# Designing an antibody against a YmaF family protein

The target is a YmaF family protein from Bacillales, possibly a single domain of it.

Target sequence: MKQPVIGILYHADPPTSGEPRNEDHTHELYLIEWDGRPPHVHDFAGITSFDAGHRHRYAGTTGPAPSGVPHTHDYYTVTTLNQGHTHVLQGRTGPAVPLPGGGHYHLFAGVSTVNGRPPHTHHYRGRTGHAHP

Starting antibody Fv: VH: DVQLQESGPSLVKPSQTLSLTCSVTGDSIDEDEWSWIRKFPGNRLEYMGYVFDDTDIDYNPSLKSRISITRDTSKNQYYLDLNSVTTEDTATYYCANLDNGYWGQGTLVTVSA VL: DIVLTQSPATLSVTPGNSVSLSCRASQSVRKNLHWYQQKSHESPRLLIKYISMSMSGIPSRFRGRGRGTRFRLSINSVETEDFGMYFCQQEYGEPWTFGGGTKLEIK

Structure prediction before any mutation:
Amino acid sequence: MKQPVIGILYHADPPTSGEPRNEDHTHELYLIEWDGRPPHVHDFAGITSFDAGHRHRYAGTTGPAPSGVPHTHDYYTVTTLNQGHTHVLQGRTGPAVPLPGGGHYHLFAGVSTVNGRPPHTHHYRGRTGHAHP
Amino acid sequence: DVQLQESGPSLVKPSQTLSLTCSVTGDSIDEDEWSWIRKFPGNRLEYMGYVFDDTDIDYNPSLKSRISITRDTSKNQYYLDLNSVTTEDTATYYCANLDNGYWGQGTLVTVSA
Amino acid sequence: DIVLTQSPATLSVTPGNSVSLSCRASQSVRKNLHWYQQKSHESPRLLIKYISMSMSGIPSRFRGRGRGTRFRLSINSVETEDFGMYFCQQEYGEPWTFGGGTKLEIK
Repeated sequence: MKQPVIGILYHADPPTSGEPRNEDHTHELYLIEWDGRPPHVHDFAGITSFDAGHRHRYAGTTGPAPSGVPHTHDYYTVTTLNQGHTHVLQGRTGPAVPLPGGGHYHLFAGVSTVNGRPPHTHHYRGRTGHAHP
Repeated sequence: DVQLQESGPSLVKPSQTLSLTCSVTGDSIDEDEWSWIRKFPGNRLEYMGYVFDDTDIDYNPSLKSRISITRDTSKNQYYLDLNSVTTEDTATYYCANLDNGYWGQGTLVTVSA
Repeated sequence: DIVLTQSPATLSVTPGNSVSLSCRASQSVRKNLHWYQQKSHESPRLLIKYISMSMSGIPSRFRGRGRGTRFRLSINSVETEDFGMYFCQQEYGEPWTFGGGTKLEIK
């Protein structure tokens, strides 16, 4: 059974003039954990601030991060379509916040991309759900 | 823990205004979305609209000319007014907080002469 | 309006067997697809939000999957308490809409 792939391992080849940077081989990055735990993600959802006469809902799943060590997660999602437009929410969560009895969550906050007529943004903040593979 | 309860008349005559109250206990209605949904005979569900506060209100366009959803935070209640009803407005009316999945028990409103 | 088409309209099953209920959206609703159960004379009960996120207290035999415009609710090993109506709902584009429902009944 293969471990989940969480990225591409960059293999540092010696510099050579004129050769392509994208060699014949790349390596899938497997997260090697001290205890063998697979990487994990979190689901999240929420509602943006009320700006420009409306708000948007959002939902998504974070990018993966190593289990059992200090970490954060990247996130990216697109809001619901309200008043003819959407916004992108992206960023990185705060560090893991442990829960009583085990497990953890992350806090997140940010400002959306600009869209709409007139152009505007929305603020957002929240916490993720529980970790899962 | 959070409970929603619809109240109002069960029989309304055509051309009158249907008025319902949702009483919420166990949480404040301030700064959250509170919705009305109705279920017609034949099991069709229709989202009617929500109120968040005095400026963040939205209605299903099919009802926009006849619907008003308002709230009173001091009573922890929100309200539905549907004007100029016809027999086609006969339905079970629910108040709900859709984000948390809280629904009232529903109240059947019959529109007939 | 975003139309949600549920199929089949009625699904007859013997308890203990597994079923899959379909919901198709007329356009992408991204992750904003939810599932409700409604038994006779009861309020709708939210089972699953955002395609696959089970609400607290929902038995693990209920599982959601899908993306974009095509979604399914699976019920593994149907129990007698599971019979009733099942609705999908979208909260992506205004106005929010519900599917026409699938009636799950005993075979």

The target site spans strands bearing Ala45, Arg57 through Thr61, and Val78, and loops bearing Phe50, Arg55, and Thr79 through Gln83. HC and LC mark the antibody's heavy and light chains, each numbered sequentially. All structures and binding outcomes here are computed, not measured.

## HC F52Y

Problem: HC Phe52, in CDR-H2, rests against target Arg55. Does tyrosine improve the fit?

Solution: No, predicted binding is essentially unchanged. Tyrosine makes the same contact, so its hydroxyl apparently adds little. The starting design remains the current lead.

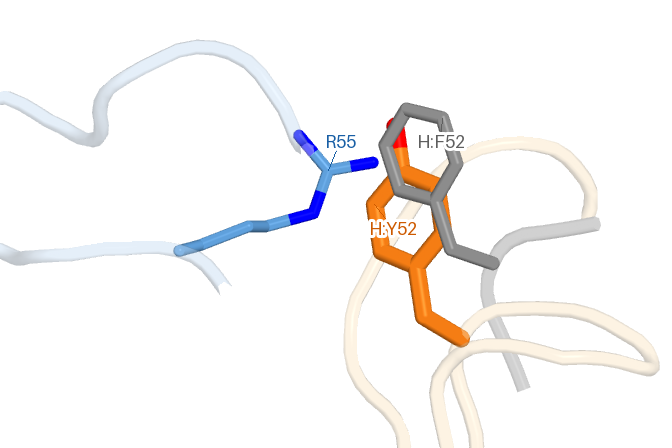
HC F52Y beside target Arg55, with the old side chain gray, the new one orange and target residues blue. Throughout, dashed lines are the polar contacts of just the one model drawn; the text goes by what most predictions agree on, which may be fewer bonds.

## HC T55R

Problem: HC Thr55, in CDR-H2, grazes target Phe50. Does arginine help, hurt or do neither?

Solution: It is predicted to help, and this design becomes the current lead. Arginine packs against target Phe50, plausibly because its long, cationic side chain suits an aromatic ring. Elsewhere, LC Lys31 gains a hydrogen bond to target Thr61.

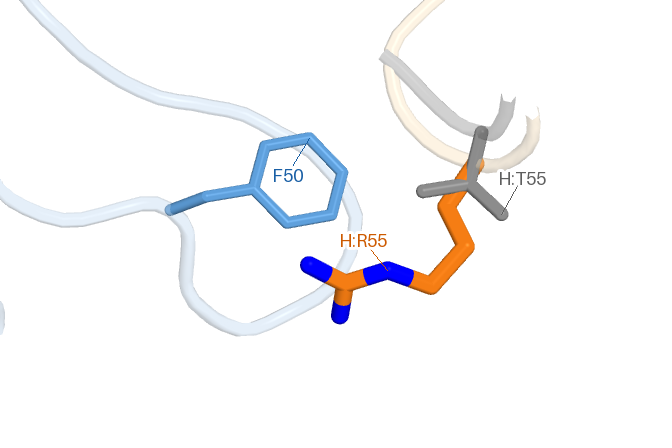
HC T55R beside target Phe50.

## LC K31R

Problem: LC Lys31, in CDR-L1, lies against target Ala59 and Gly60 and hydrogen-bonds to Thr61. Does arginine improve recognition?

Solution: No, modelled recognition is about the same, and lysine stays. Arginine only skims those residues, suggesting that these contacts contribute little.

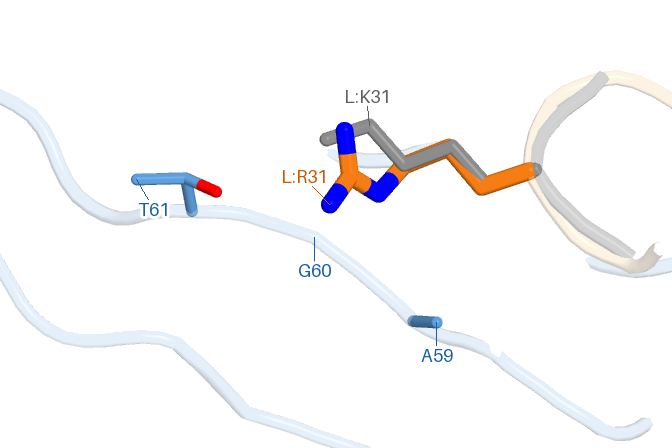
LC K31R near target Ala59, Gly60 and Thr61, with the old binder overlaid on the new pose.

## HC F52Q

Problem: In the current lead, HC Phe52 only brushes target Arg55. Should we expect glutamine to boost binding?

Solution: No, expect a decline. Glutamine touches the arginine just as lightly, so the contacts do not explain the loss.

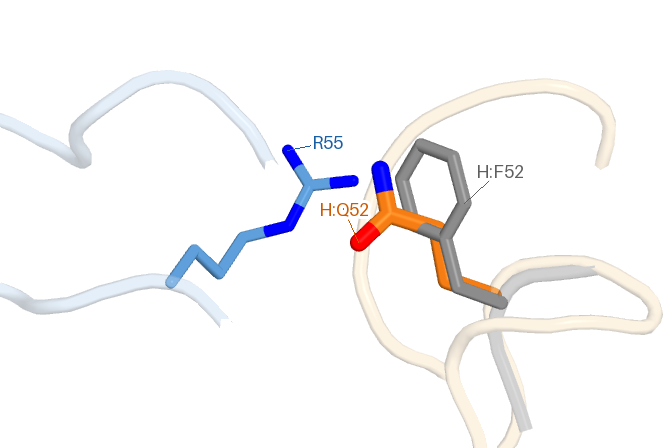
HC F52Q beside target Arg55.

## LC Y92F

Problem: LC Tyr92, in CDR-L3, packs against target Thr80 and Leu81, and its backbone hydrogen-bonds to that of Leu81. Is binding stronger or weaker with phenylalanine?

Solution: Predicted binding is far weaker, and the antibody cannot be placed reliably. The hydroxyl seems to matter, although a backbone hydrogen bond does not explain why.

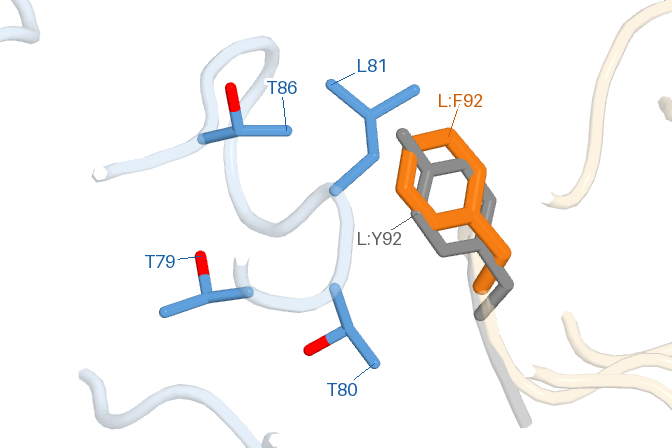
LC Y92F with target Thr79, Thr80, Leu81 and Thr86.

## HC F52R

Problem: HC Phe52 still makes only glancing contact with target Arg55. Does arginine improve complementarity?

Solution: Yes, predicted binding improves, and the mutation joins HC T55R in the current lead. The new arginine packs against target Arg55 despite their like charges. Flat guanidinium groups can stack, and nearby HC aspartates may offset the repulsion.

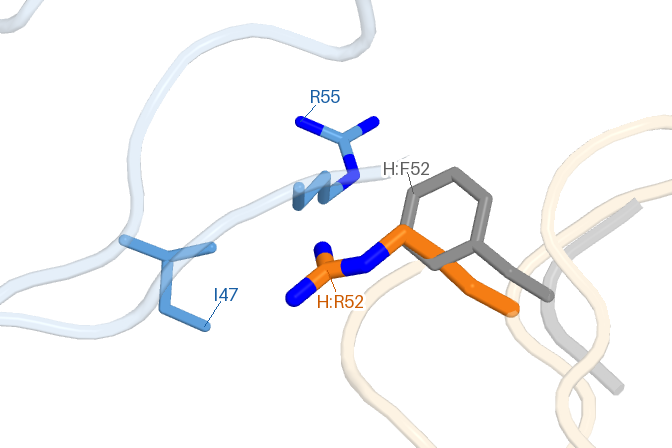
HC F52R with target Ile47 and Arg55.

## HC D53E

Problem: HC Asp53, in CDR-H2, scarcely reaches target Arg55. Is glutamate helpful, harmful or neutral?

Solution: Very harmful, by prediction. Contact remains marginal and offers no explanation. The longer side chain may disturb the shape of the loop.

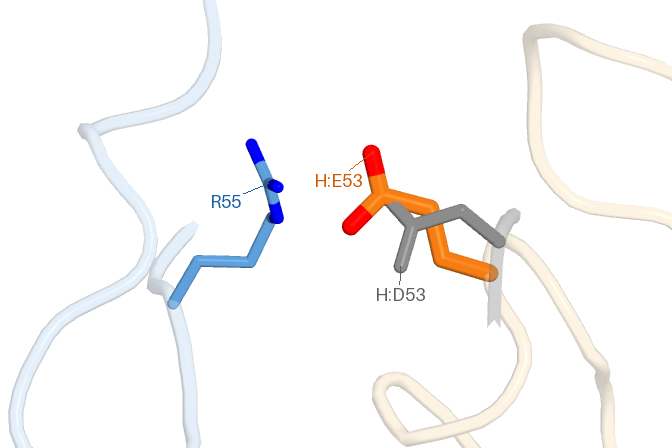
HC D53E beside target Arg55.

## HC D56Y

Problem: HC Asp56, in CDR-H2, sits against target Phe50 and forms a salt bridge with target Arg55. Does tyrosine confer better recognition?

Solution: No, computed recognition worsens sharply, and no dependable pose emerges. Losing the charge pair is a likely cause, perhaps compounded by the ring's bulk.

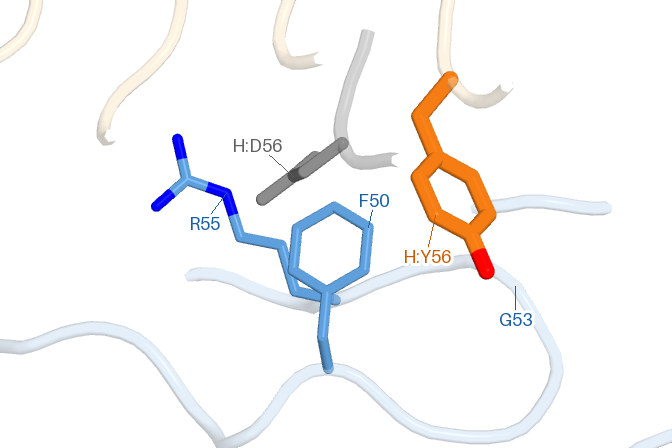
HC D56Y with target Phe50, Gly53 and Arg55.

## LC E91Y

Problem: LC Glu91, in CDR-L3, lightly touches target Arg57 and Thr80. Is tyrosine likely to boost binding?

Solution: No, expect a steep decline. Tyrosine packs against target Arg57 and hydrogen-bonds to it, but HC Arg52 now lies near that same positive charge. LC Lys31 loses its packing against target Gly60, while LC Glu94 loses its packing against target Asn82 and its bond to Gln83. The ring may gain local contacts by displacing the wider interface.

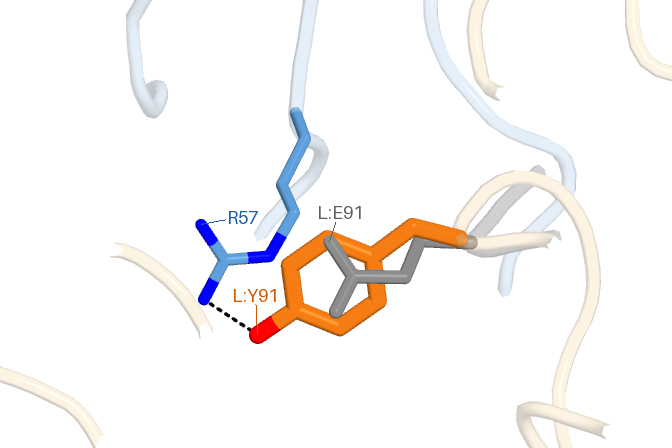
LC E91Y beside target Arg57.

## LC E94I

Problem: LC Glu94, in CDR-L3, packs against target Asn82 and hydrogen-bonds to it and to the Gln83 backbone. Does isoleucine make binding stronger or weaker?

Solution: Weaker, as modelled. Isoleucine merely grazes target Leu81 and Asn82. Its side chain cannot form hydrogen bonds, which this polar stretch of loop probably favors.

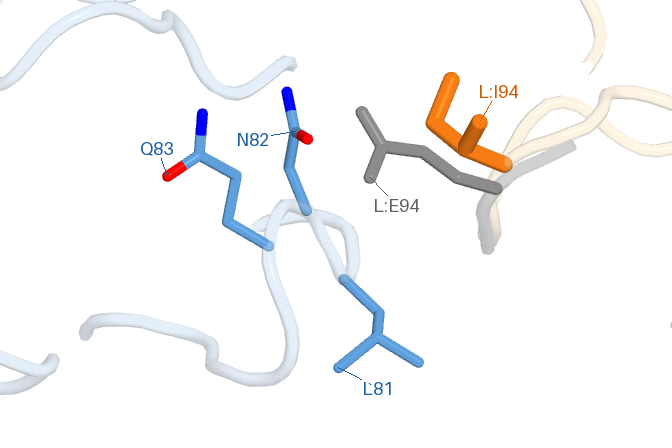
LC E94I with target Leu81, Asn82 and Gln83.

## HC E33N

Problem: HC Glu33, in CDR-H1, forms a salt bridge with target Arg57. Is asparagine a better match?

Solution: No, predicted binding worsens. The shorter, neutral side chain hardly reaches the arginine, and LC Glu94 loses its bond to the target Gln83 backbone. Both charge and reach may matter here.

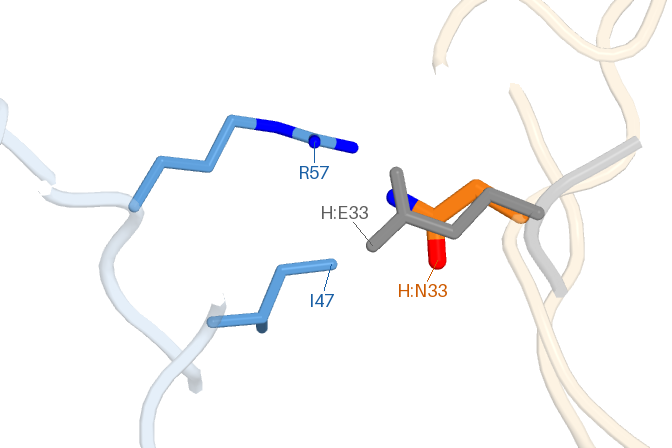
HC E33N with target Ile47 and Arg57.

## HC R52D

Problem: HC Arg52 lies against target Arg55, positive beside positive. Does negatively charged aspartate help, hurt or change nothing?

Solution: It hurts predicted binding badly, leaving no trustworthy pose. Aspartate is probably too small to preserve the packing, and it adds another acid to an already acidic loop.

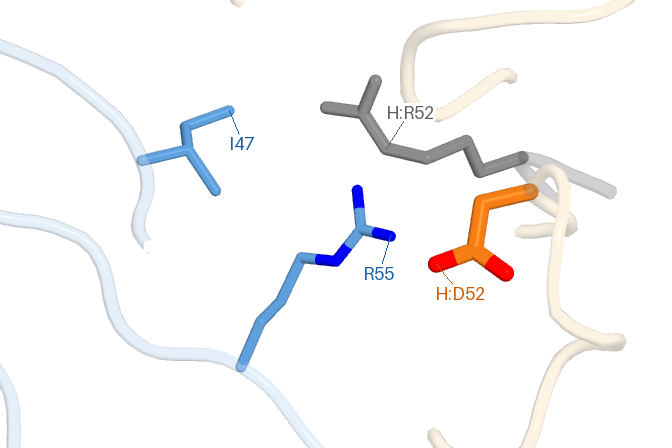
HC R52D with target Ile47 and Arg55.

## HC D56Q

Problem: HC Asp56 pairs with target Arg55 and contacts target Phe50. Does glutamine improve recognition?

Solution: No, modelled recognition is much worse. Glutamine still packs against target Phe50, but the salt bridge disappears. So do the packing of HC Arg55 against that ring and the bond from LC Glu94 to target Gln83. Together with the tyrosine result, this suggests that the negative charge is important.

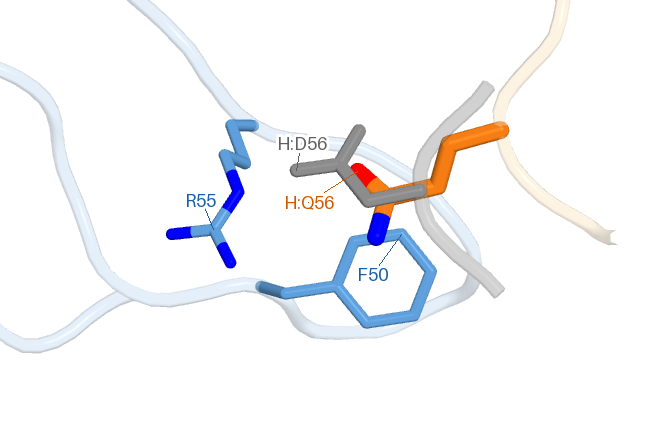
HC D56Q with target Phe50 and Arg55.

## HC D99N

Problem: HC Asp99, in CDR-H3, forms a salt bridge with target Arg57. Should we expect a boost from asparagine?

Solution: No, expect little change, so aspartate stays. The similarly sized amide hydrogen-bonds to the arginine, which may suffice while HC Glu33 supplies a countercharge.

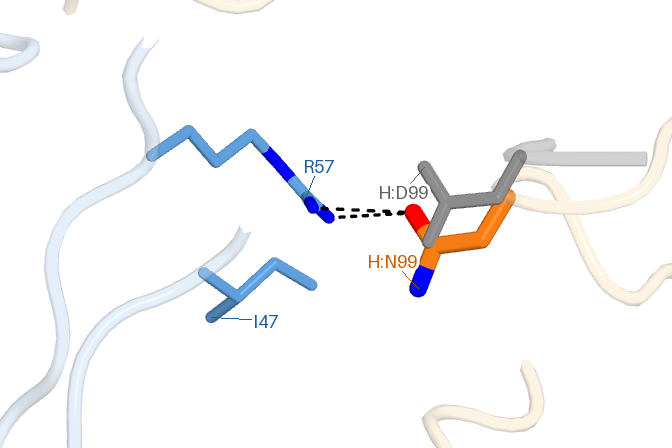
HC D99N with target Ile47 and Arg57.

## LC Y92S

Problem: LC Tyr92 rests on target Thr80 and Leu81, sharing a backbone hydrogen bond with the latter. Is the serine design a stronger or weaker binder?

Solution: Much weaker by prediction, with no convincing placement on the target. Serine has a hydroxyl without the ring, and phenylalanine has the ring without a hydroxyl. The position seems to need the whole tyrosine.

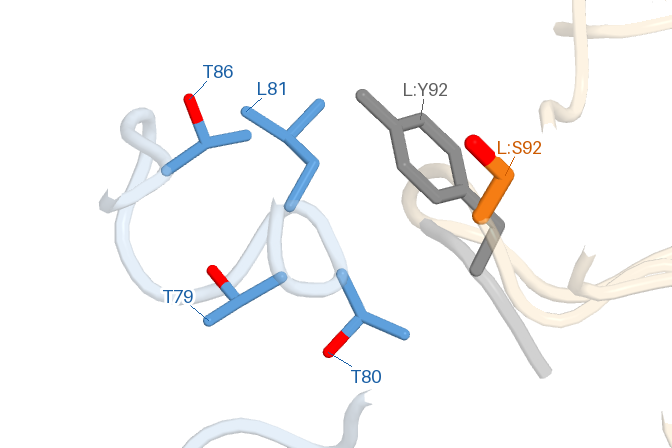
LC Y92S with target Thr79, Thr80, Leu81 and Thr86.

## LC N32F

Problem: LC Asn32, in CDR-L1, just brushes target Thr80. Does phenylalanine improve complementarity?

Solution: Yes, predicted binding improves, making this design the current lead. The ring packs against target Arg57, Tyr58, Ala59, Thr79 and Thr80, apparently filling space that asparagine leaves open. LC Glu91 gains packing against target Arg57, while LC Lys31 loses its hydrogen bond to target Thr61.

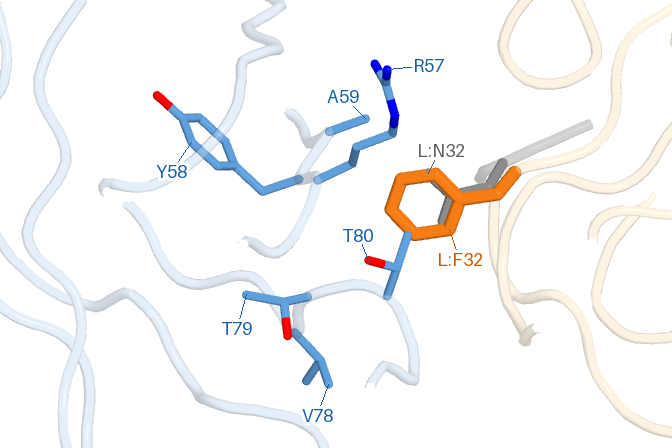
LC N32F with target Arg57, Tyr58, Ala59, Val78, Thr79 and Thr80.

## HC F52R + HC T55R + LC N32F

The best design carries these three mutations. Its predicted binding is far better than that of the starting design, and its interface is modelled with moderate confidence.

Final sequence: VH: DVQLQESGPSLVKPSQTLSLTCSVTGDSIDEDEWSWIRKFPGNRLEYMGYVRDDRDIDYNPSLKSRISITRDTSKNQYYLDLNSVTTEDTATYYCANLDNGYWGQGTLVTVSA VL: DIVLTQSPATLSVTPGNSVSLSCRASQSVRKFLHWYQQKSHESPRLLIKYISMSMSGIPSRFRGRGRGTRFRLSINSVETEDFGMYFCQQEYGEPWTFGGGTKLEIK

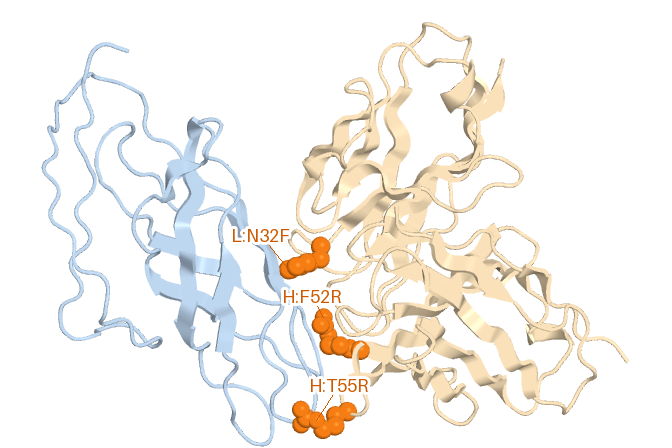
The final complex, with the target pale blue, the binder pale orange and the mutated side chains as orange spheres.

## What this target wants from a binder

Around target Phe50 and Arg55, the predictions favor arginines at HC 52 and HC 55 for packing, with HC Asp56 supplying the salt bridge and HC Asp53 left intact. At target Arg57, they favor the acidic HC Glu33, while HC 99 accepts either aspartate or asparagine.

On the light chain, they favor phenylalanine at LC 32 between the target's strand and loop, tyrosine at LC 92 against target Thr80 and Leu81, and a hydrogen-bonding glutamate at LC 94 for target Asn82 and Gln83.

They disfavor neutralizing HC Glu33 or HC Asp56, lengthening HC Asp53, trimming LC Tyr92, and placing tyrosine at LC 91 or isoleucine at LC 94. They also disfavor glutamine and aspartate at HC 52, where a large, flat side chain appears to count for more than an opposite charge.